Design review of a nanobody against a LysR family regulator

The target was a DNA-binding transcriptional regulator of the LysR family from Alphaproteobacteria.

Target sequence: MIALAIGPPLRVAVVATPGYLNDHPAPMEPADLTAHRCVAYGDAHGDLSPWSFERDGRAVTVTPGRGPVFNDGDLLVAAALEGFGILYILEDLVAAPIADGRLTRLLEPWCEPFAGYHLYYADRRGTAAFELFKETLRESRAV

Starting nanobody, numbered sequentially along the chain: QVQLQESGGGLVQAGGSLRLSCAASGNTFSTRGMGWYRQAPGKEREFVAAILQGDVTSYADSVKGRFTISRDNAKNTVYLQMNSLKPEDTAVYYCASAGEEYWGQGTQVTVSS

This is the structural model for those sequences.
């Protein structure tokens, strides 16, 4: 097992604009996301990172679709803020727009906090949350 | 209170090209992303291309390398240049502002073999 001790517990957020949700009923569970436009992370080869959820020990994954794909966290947040669809991302990257009401939080019972080393260990397959977390670590080292 | 009008569709032979235009009125264009979607008979509407406020683009895999989305903010118009058209591209094409329920009336594109 390879694990790194990293910061406090992490959490994902599922978000969309109030405008998008006025026209598209909010998902009640992860499976509902298949009927929504999703702003997705894709790697350099175009492969999409699946969205992982957990509630009461039950794990569920959903492949995002029907919407634009980017390989950069800032572009993902920008697309979500422009109303292109639902976004799954690390909570810290959307804390401000959630707090000021530009983004509405969804599926919160399915987005339980996890330890950072669990994200690294569990994400050996390149989930969207882990890829975005790596981007954050790389950026914070630049100072 | 946004109005969108698509144009430029038509009948074209496989391998040909068409350029779709979407003229927007109202205040949506310069402050929002725009997208193209299409719906073939008997199928669900699917994503084709998007352009964000900063002119960053994204494309469905089925059209990458063949279609190009662009826009002209001075004319409040978004374009879809479609090259190397295939019969599978036959559909009604719609433009839409991101996150809004407003859709244009659609423009028919028919690609014959």
């Amino acid at each position: 097992m390879i694990a790194l001790a990293i910061g406090p517990p992490l959490r994902v957020a599922v978000v969309a604009t109030p405008g998008y949700l006025n026209d598209h009923p909010a998902p009640m569970e992860p499976a509902d996301l298949t009927a929504h436009r999703c702003v997705a992370y894709g790697d350099a080869h175009g492969d999409l990172s699946p969205w992982s959820f957990e509630r009461d020990g039950r794990a569920v994954t959903v492949t995002p679709g029907r919407g634009p794909v980017f390989n950069d966290g800032d572009l993902l947040v920008a697309a979500a803020l422009e109303g292109f669809g639902i976004l799954y991302i690390l909570e810290d990257l959307v804390a401000a727009p959630i707090a000021d009401g530009r983004l509405t939080r969804l599926l919160e019972p399915w987005c339980e906090p996890f330890a950072g080393y669990h994200l690294y260990y569990a994400d050996r397959r390149g989930t969207a949350a882990f890829e975005l977390f790596k981007e954050t670590l790389r950026e914070s080292r630049a100072v | 209170q946004v109005q969108l009008q698509e144009s430029g569709g038509g009948l074209v032979q496989a391998g040909g090209s068409l350029r779709l235009s979407c003229a927007a009125s109202g205040n949506t264009f310069s402050t929002r992303g725009m997208g193209w979607y299409r719906q073939a008979p008997g199928k669900e509407r699917e994503f084709v291309a998007a352009i964000l406020q900063g002119d960053v683009t994204s494309y469905a895999d089925s059209v990458k390398g063949r279609f190009t989305i662009s826009r002209d903010n001075a004319k409040n118009t978004v374009y879809l240049q479609m090259n190397s058209l295939k019969p599978e591209d036959t559909a009604v094409y719609y433009c839409a502002s991101a996150g809004e329920e407003y859709w244009g009336q659609g423009t028919q594109v028919t690609v014959s073999s």

No measurements stand behind these structures or binding outcomes; all are predictions.

In trial 1, G33W and A50M, when placed in the starting nanobody, shifted predicted binding sharply for the worse. The binder's Gly33 in CDR1 had hydrogen bonded through its backbone to target Glu82, and Ala50 in CDR2 had rested against target Phe84. The variant could not be placed reliably on the target. Both mutations added bulk where the proteins approached closely, so crowding was a plausible cause, though either could have been responsible. The starting design remained the parent sequence.

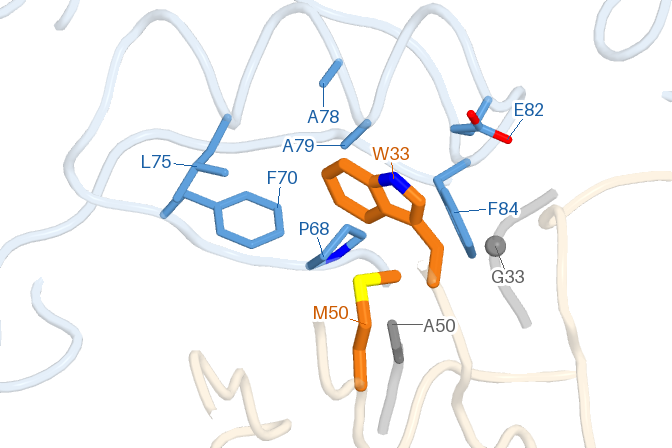
G33W and A50M near target Phe70, Glu82 and Phe84, with old side chains in gray, new ones in orange and target residues in blue. Each close-up shows one of several predicted models, with close polar atoms joined by dashes; the text follows the consensus of the predictions, so the two can differ.

In comparison to the parent sequence, the binder carrying A50T and V56D in trial 2 showed a large loss of predicted affinity. These CDR2 positions had faced a hydrophobic patch, Ala50 against target Phe84 and Val56 against target Phe70 and Leu75. No dependable binding geometry emerged. Burying an aspartate there would probably be costly, and threonine might have crowded Phe84, but the effects were not separated. Neither mutation was kept.

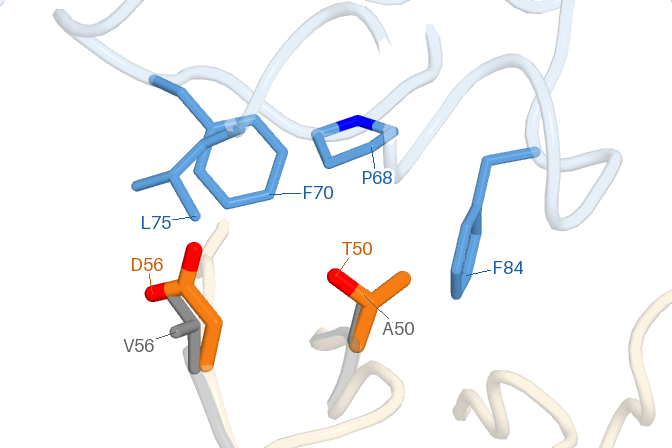
V56D and A50T laid onto the parent's pose, with target Pro68, Phe70, Leu75 and Phe84.

Introduced together in trial 3, A98S and E101K were a severe setback for modelled binding. In CDR3, Ala98 had lain against target Gly83 and Phe84, while Glu101 had touched the similarly charged target Asp23. Lysine might have been expected to relieve that repulsion, yet the variant had no well-defined position on the target. Any benefit could have been masked by the polar serine beside Phe84, and both mutations were dropped.

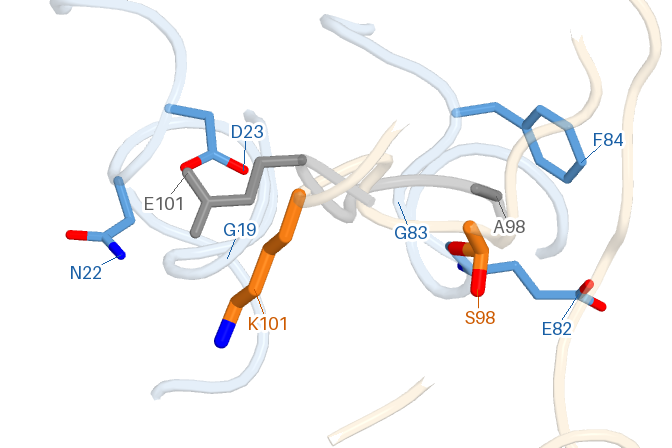
A98S and E101K with target Asp23, Gly83 and Phe84.

In trial 4, the CDR2 mutation L52T, paired with E101K, greatly weakened predicted binding. The binder's Leu52 had sat centrally among target Phe70, Ala79, Glu82 and Phe84, a space that the shorter, polar threonine would probably fill poorly. The new complex was too uncertain to read. Lys101 had now appeared in two losses, but never alone, so its share remained unknown. The parent sequence was unchanged.

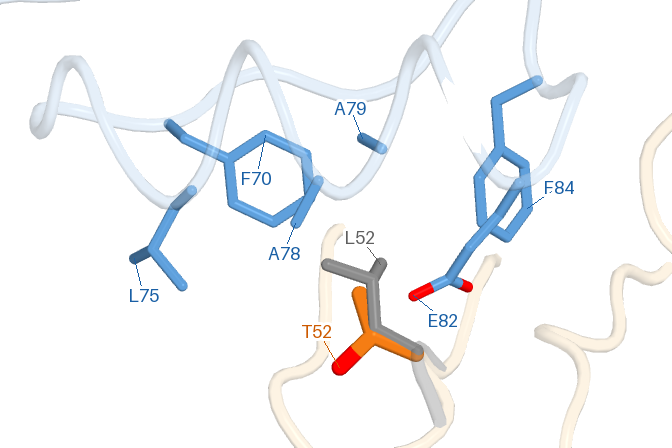
L52T among target Phe70, Ala79, Glu82 and Phe84.

The binder with R32K and Q53S, in trial 5, was predicted to outbind the parent sequence. Its residue 32 in CDR1 only grazed target Glu82, whether arginine or lysine. Ser53 in CDR2 kept the backbone hydrogen bond to Glu82 and added one from its hydroxyl. Farther away, binder Glu100 gained a hydrogen bond to target His24 and a salt bridge to target Arg37, while binder Glu101 left target Asp23. Any of these changes could have helped, and neither mutation could be credited alone. This variant became the parent sequence.

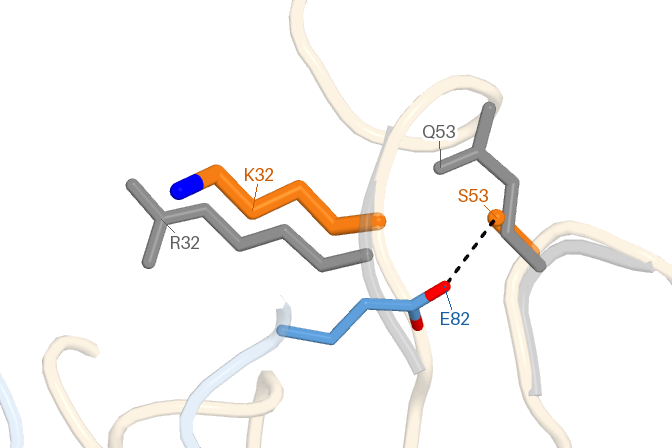
Q53S and R32K beside target Glu82.

Placed in the new parent sequence in trial 6, S58W moved predicted binding in a strongly unfavorable direction. Ser58 in CDR2 had nestled against target Pro68 and Phe70 and hydrogen bonded to the backbone of target Val69. With tryptophan, no convincing arrangement was found. The mutation removed the hydroxyl and probably demanded more room than this stretch of target backbone allowed, and it was discarded.

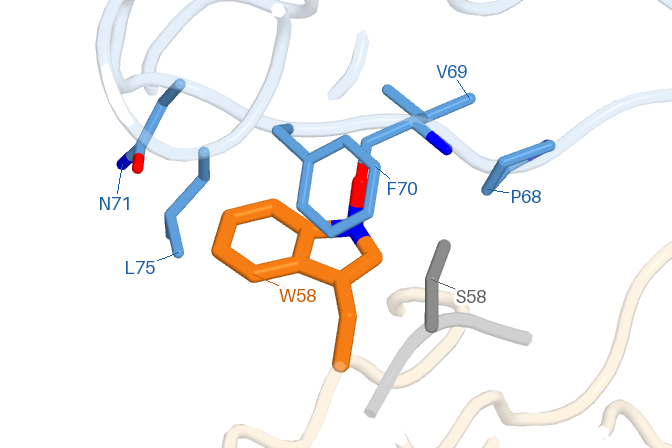
S58W with target Pro68, Val69 and Phe70.

Relative to the parent sequence, the binder carrying A98Y and G99H in trial 7 showed a steep drop in computed affinity. Its Ala98 had packed against target Glu82 and Phe84, and Gly99 had made backbone-to-backbone hydrogen bonds with target Glu82 and Gly83. Tyr98 merely brushed Glu82, and His99 only skimmed target Leu81 and Glu82. Binder Phe47 also lost target Arg66, and binder Glu101 returned toward target Asp23. One or both rings seemed to keep CDR3 from lying close, and neither was retained.

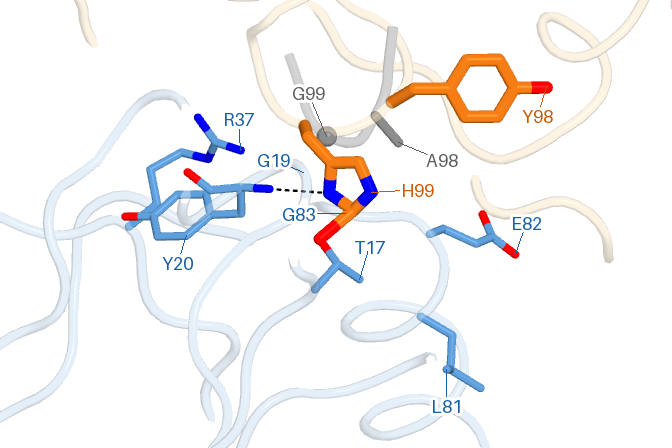
G99H and A98Y near target Leu81, Glu82 and Gly83.

In trial 8, the single CDR2 mutation L52F markedly weakened predicted binding. The leucine had fitted between target Phe70, Ala79 and Phe84, whereas the phenylalanine variant gave no trustworthy complex. Hydrophobicity alone was evidently insufficient, perhaps because a broad, rigid ring could not fit between the target's own rings. Leucine stayed.

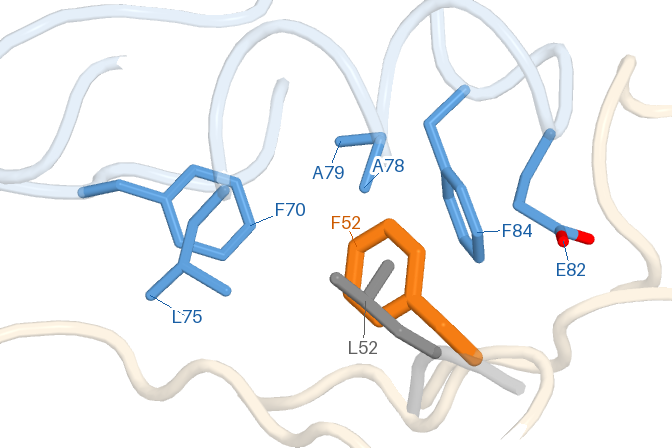
L52F with target Phe70, Ala79 and Phe84.

The binder with G33I and G99H, in trial 9, was predicted to underperform the parent sequence by a wide margin. Both glycines had offered backbone hydrogen bonds to target Glu82, and Gly99 to target Gly83 as well. The variant's placement was unresolved. This second loss with a bulky residue 33, and second with His99, suggested limited room without isolating either site. The pair was set aside.

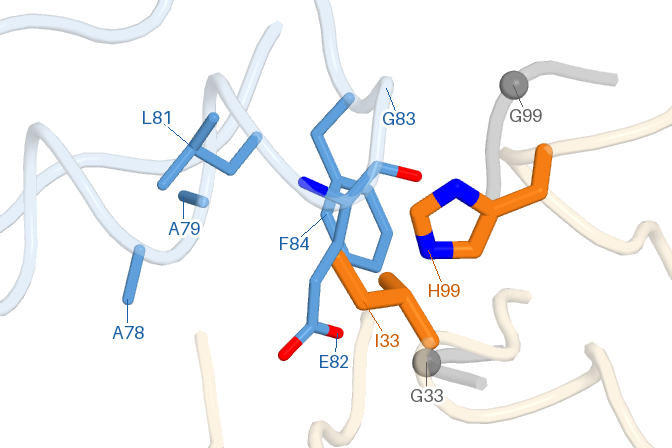
G99H and G33I laid onto the parent's pose, with target Glu82, Gly83 and Phe84.

Introduced into CDR2 in trial 10, L52I and S58A were a major setback for predicted binding. Ile52 kept leucine's partners and also reached target Ala78 and Glu82. Ala58 still touched target Pro68 and Phe70 but could not hydrogen bond to Val69, and binder Gly99 lost its bond to target Gly83. The missing hydrogen bonds or isoleucine's branching near the backbone may have outweighed the wider packing. Neither mutation went forward.

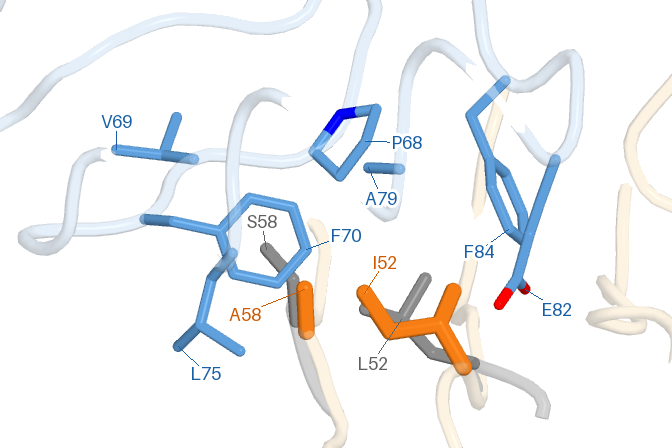
L52I and S58A with target Pro68, Val69, Phe70 and Phe84.

In trial 11, L52M and G99S, when placed in the parent sequence, left predicted binding about where it was. Binder Met52 held on to target Phe70 and Ala79 and exchanged Phe84 for Ala78. Binder Ser99 lost glycine's backbone hydrogen bonds and made only glancing contact with target Gly19, Glu82 and Gly83. Flexible methionine seemed able to adapt to the patch, although opposing effects of the two mutations could have cancelled. The parent sequence was kept.

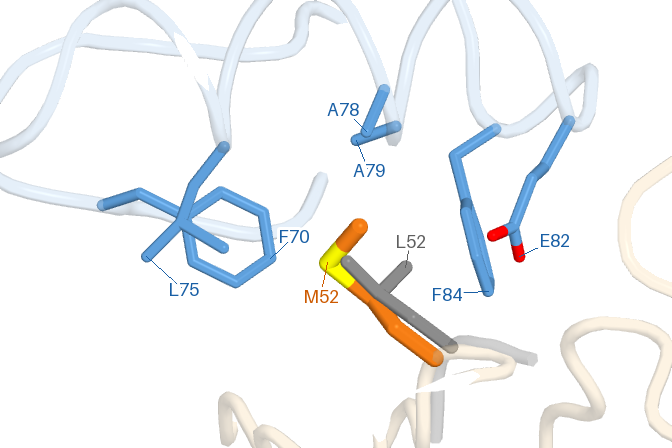
L52M among target Phe70, Ala78, Ala79 and Phe84.

Compared with the parent sequence, the binder carrying S30I and V56A in trial 12 showed a gain in predicted affinity. Its residue 30 in CDR1 made no consistent target contact before or after. Ala56 stayed against target Leu75 but gave up valine's contact with target Phe70. The contacts did not explain the gain or reveal which mutation produced it. Both were carried forward.

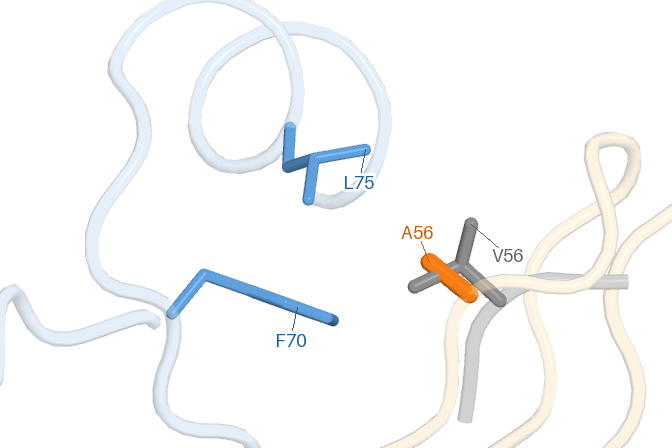
V56A beside target Phe70 and Leu75.

Introduced alone in trial 13, A98P was an improvement for modelled binding. The alanine had touched target Glu82 and Phe84, and proline kept only Phe84. Binder Glu101 gained a hydrogen bond to target His24 while settling back against the like-charged Asp23, and binder Glu100 lost its salt bridge to target Arg37. Given this mixed exchange, proline may have helped by restraining CDR3 while remaining compact and nonpolar, unlike the serine and tyrosine tried earlier. Pro98 joined the parent sequence.

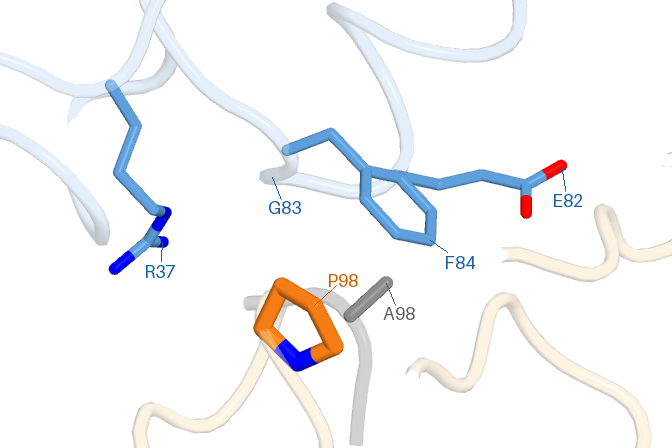
A98P with target Arg37, Glu82, Gly83 and Phe84.

In trial 14, the CDR2 and CDR3 mutations A56S and G99V left computed binding essentially as it was. Ser56 touched target Leu75 as alanine had. Val99 preserved the backbone hydrogen bond to target Glu82 and added packing against it, while binder Pro98 reached target Gly83. Glycine therefore appeared dispensable at position 99, but the extra contacts brought no net benefit, and the pair was not adopted.

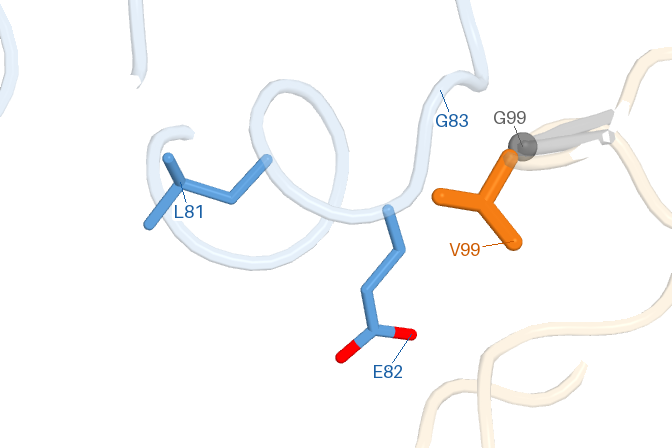
G99V with target Leu81, Glu82 and Gly83.

The binder with the reversion S53Q, in trial 15, roughly matched the parent sequence in predicted binding. Gln53 kept the backbone hydrogen bond to target Glu82 and lost the side-chain one, while binder Leu52 regained contact with Glu82. The serine hydroxyl thus seemed unnecessary in this background, which cautioned against crediting it for trial 5. Ser53 remained.

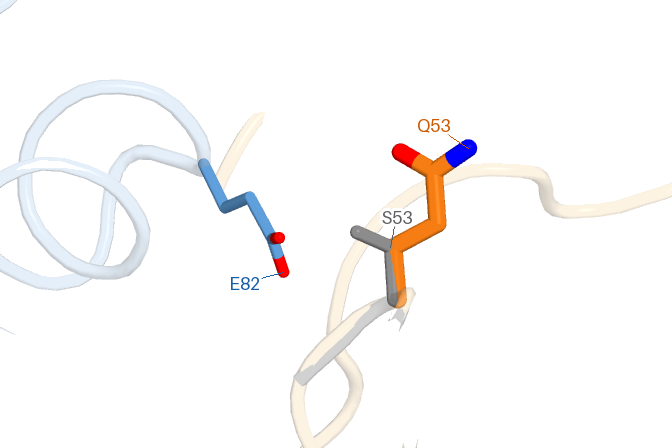
S53Q beside target Glu82.

The best design overall came from trial 13 and carried S30I, R32K, Q53S, V56A and A98P. It was predicted to bind far better than the starting nanobody, with a confidently modelled interface.

Final sequence: QVQLQESGGGLVQAGGSLRLSCAASGNTFITKGMGWYRQAPGKEREFVAAILSGDATSYADSVKGRFTISRDNAKNTVYLQMNSLKPEDTAVYYCASPGEEYWGQGTQVTVSS

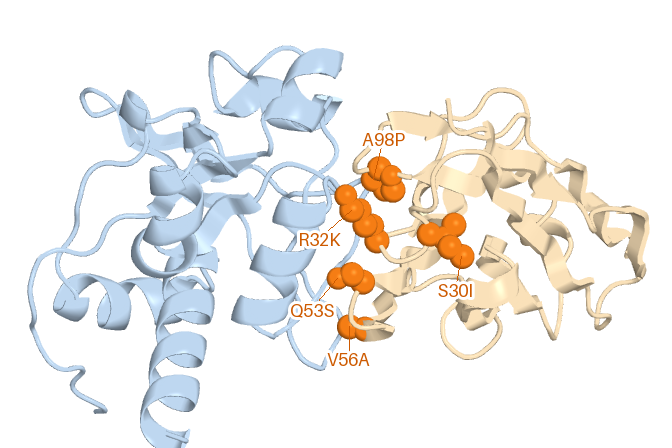
The whole final complex, with the target in pale blue, the binder in pale orange and side chains that differ from the start as orange spheres.

Taken together, the predictions favored a binder that covered target Phe70, Leu75, Ala79 and Phe84 with modestly sized side chains. That meant leucine, or possibly methionine, at binder position 52, alanine at 50, a small uncharged residue at 56 and proline at 98. Around this patch, binder positions 33, 53 and 99 held target Glu82 through backbone hydrogen bonds, and Ser58 bonded to the backbone of target Val69. Position 33 stayed glycine, 53 accepted serine or glutamine, and 99 tolerated serine or valine in paired mutations. At the edge, binder Glu101 ended up bonded to target His24 and Arg37 despite the nearby Asp23. The framework contacts went untested: binder Tyr37 on target Arg37, Glu44 in a salt bridge with target Arg66, and Phe47 along target Arg66 to Pro68.

The predictions argued most clearly against phenylalanine at binder position 52 and tryptophan at 58, each tried alone. On the weaker evidence of paired mutations, they also disfavored larger residues at 33 and 50, threonine or isoleucine at 52, aspartate at 56, alanine at 58, serine or tyrosine at 98, histidine at 99 and lysine at 101.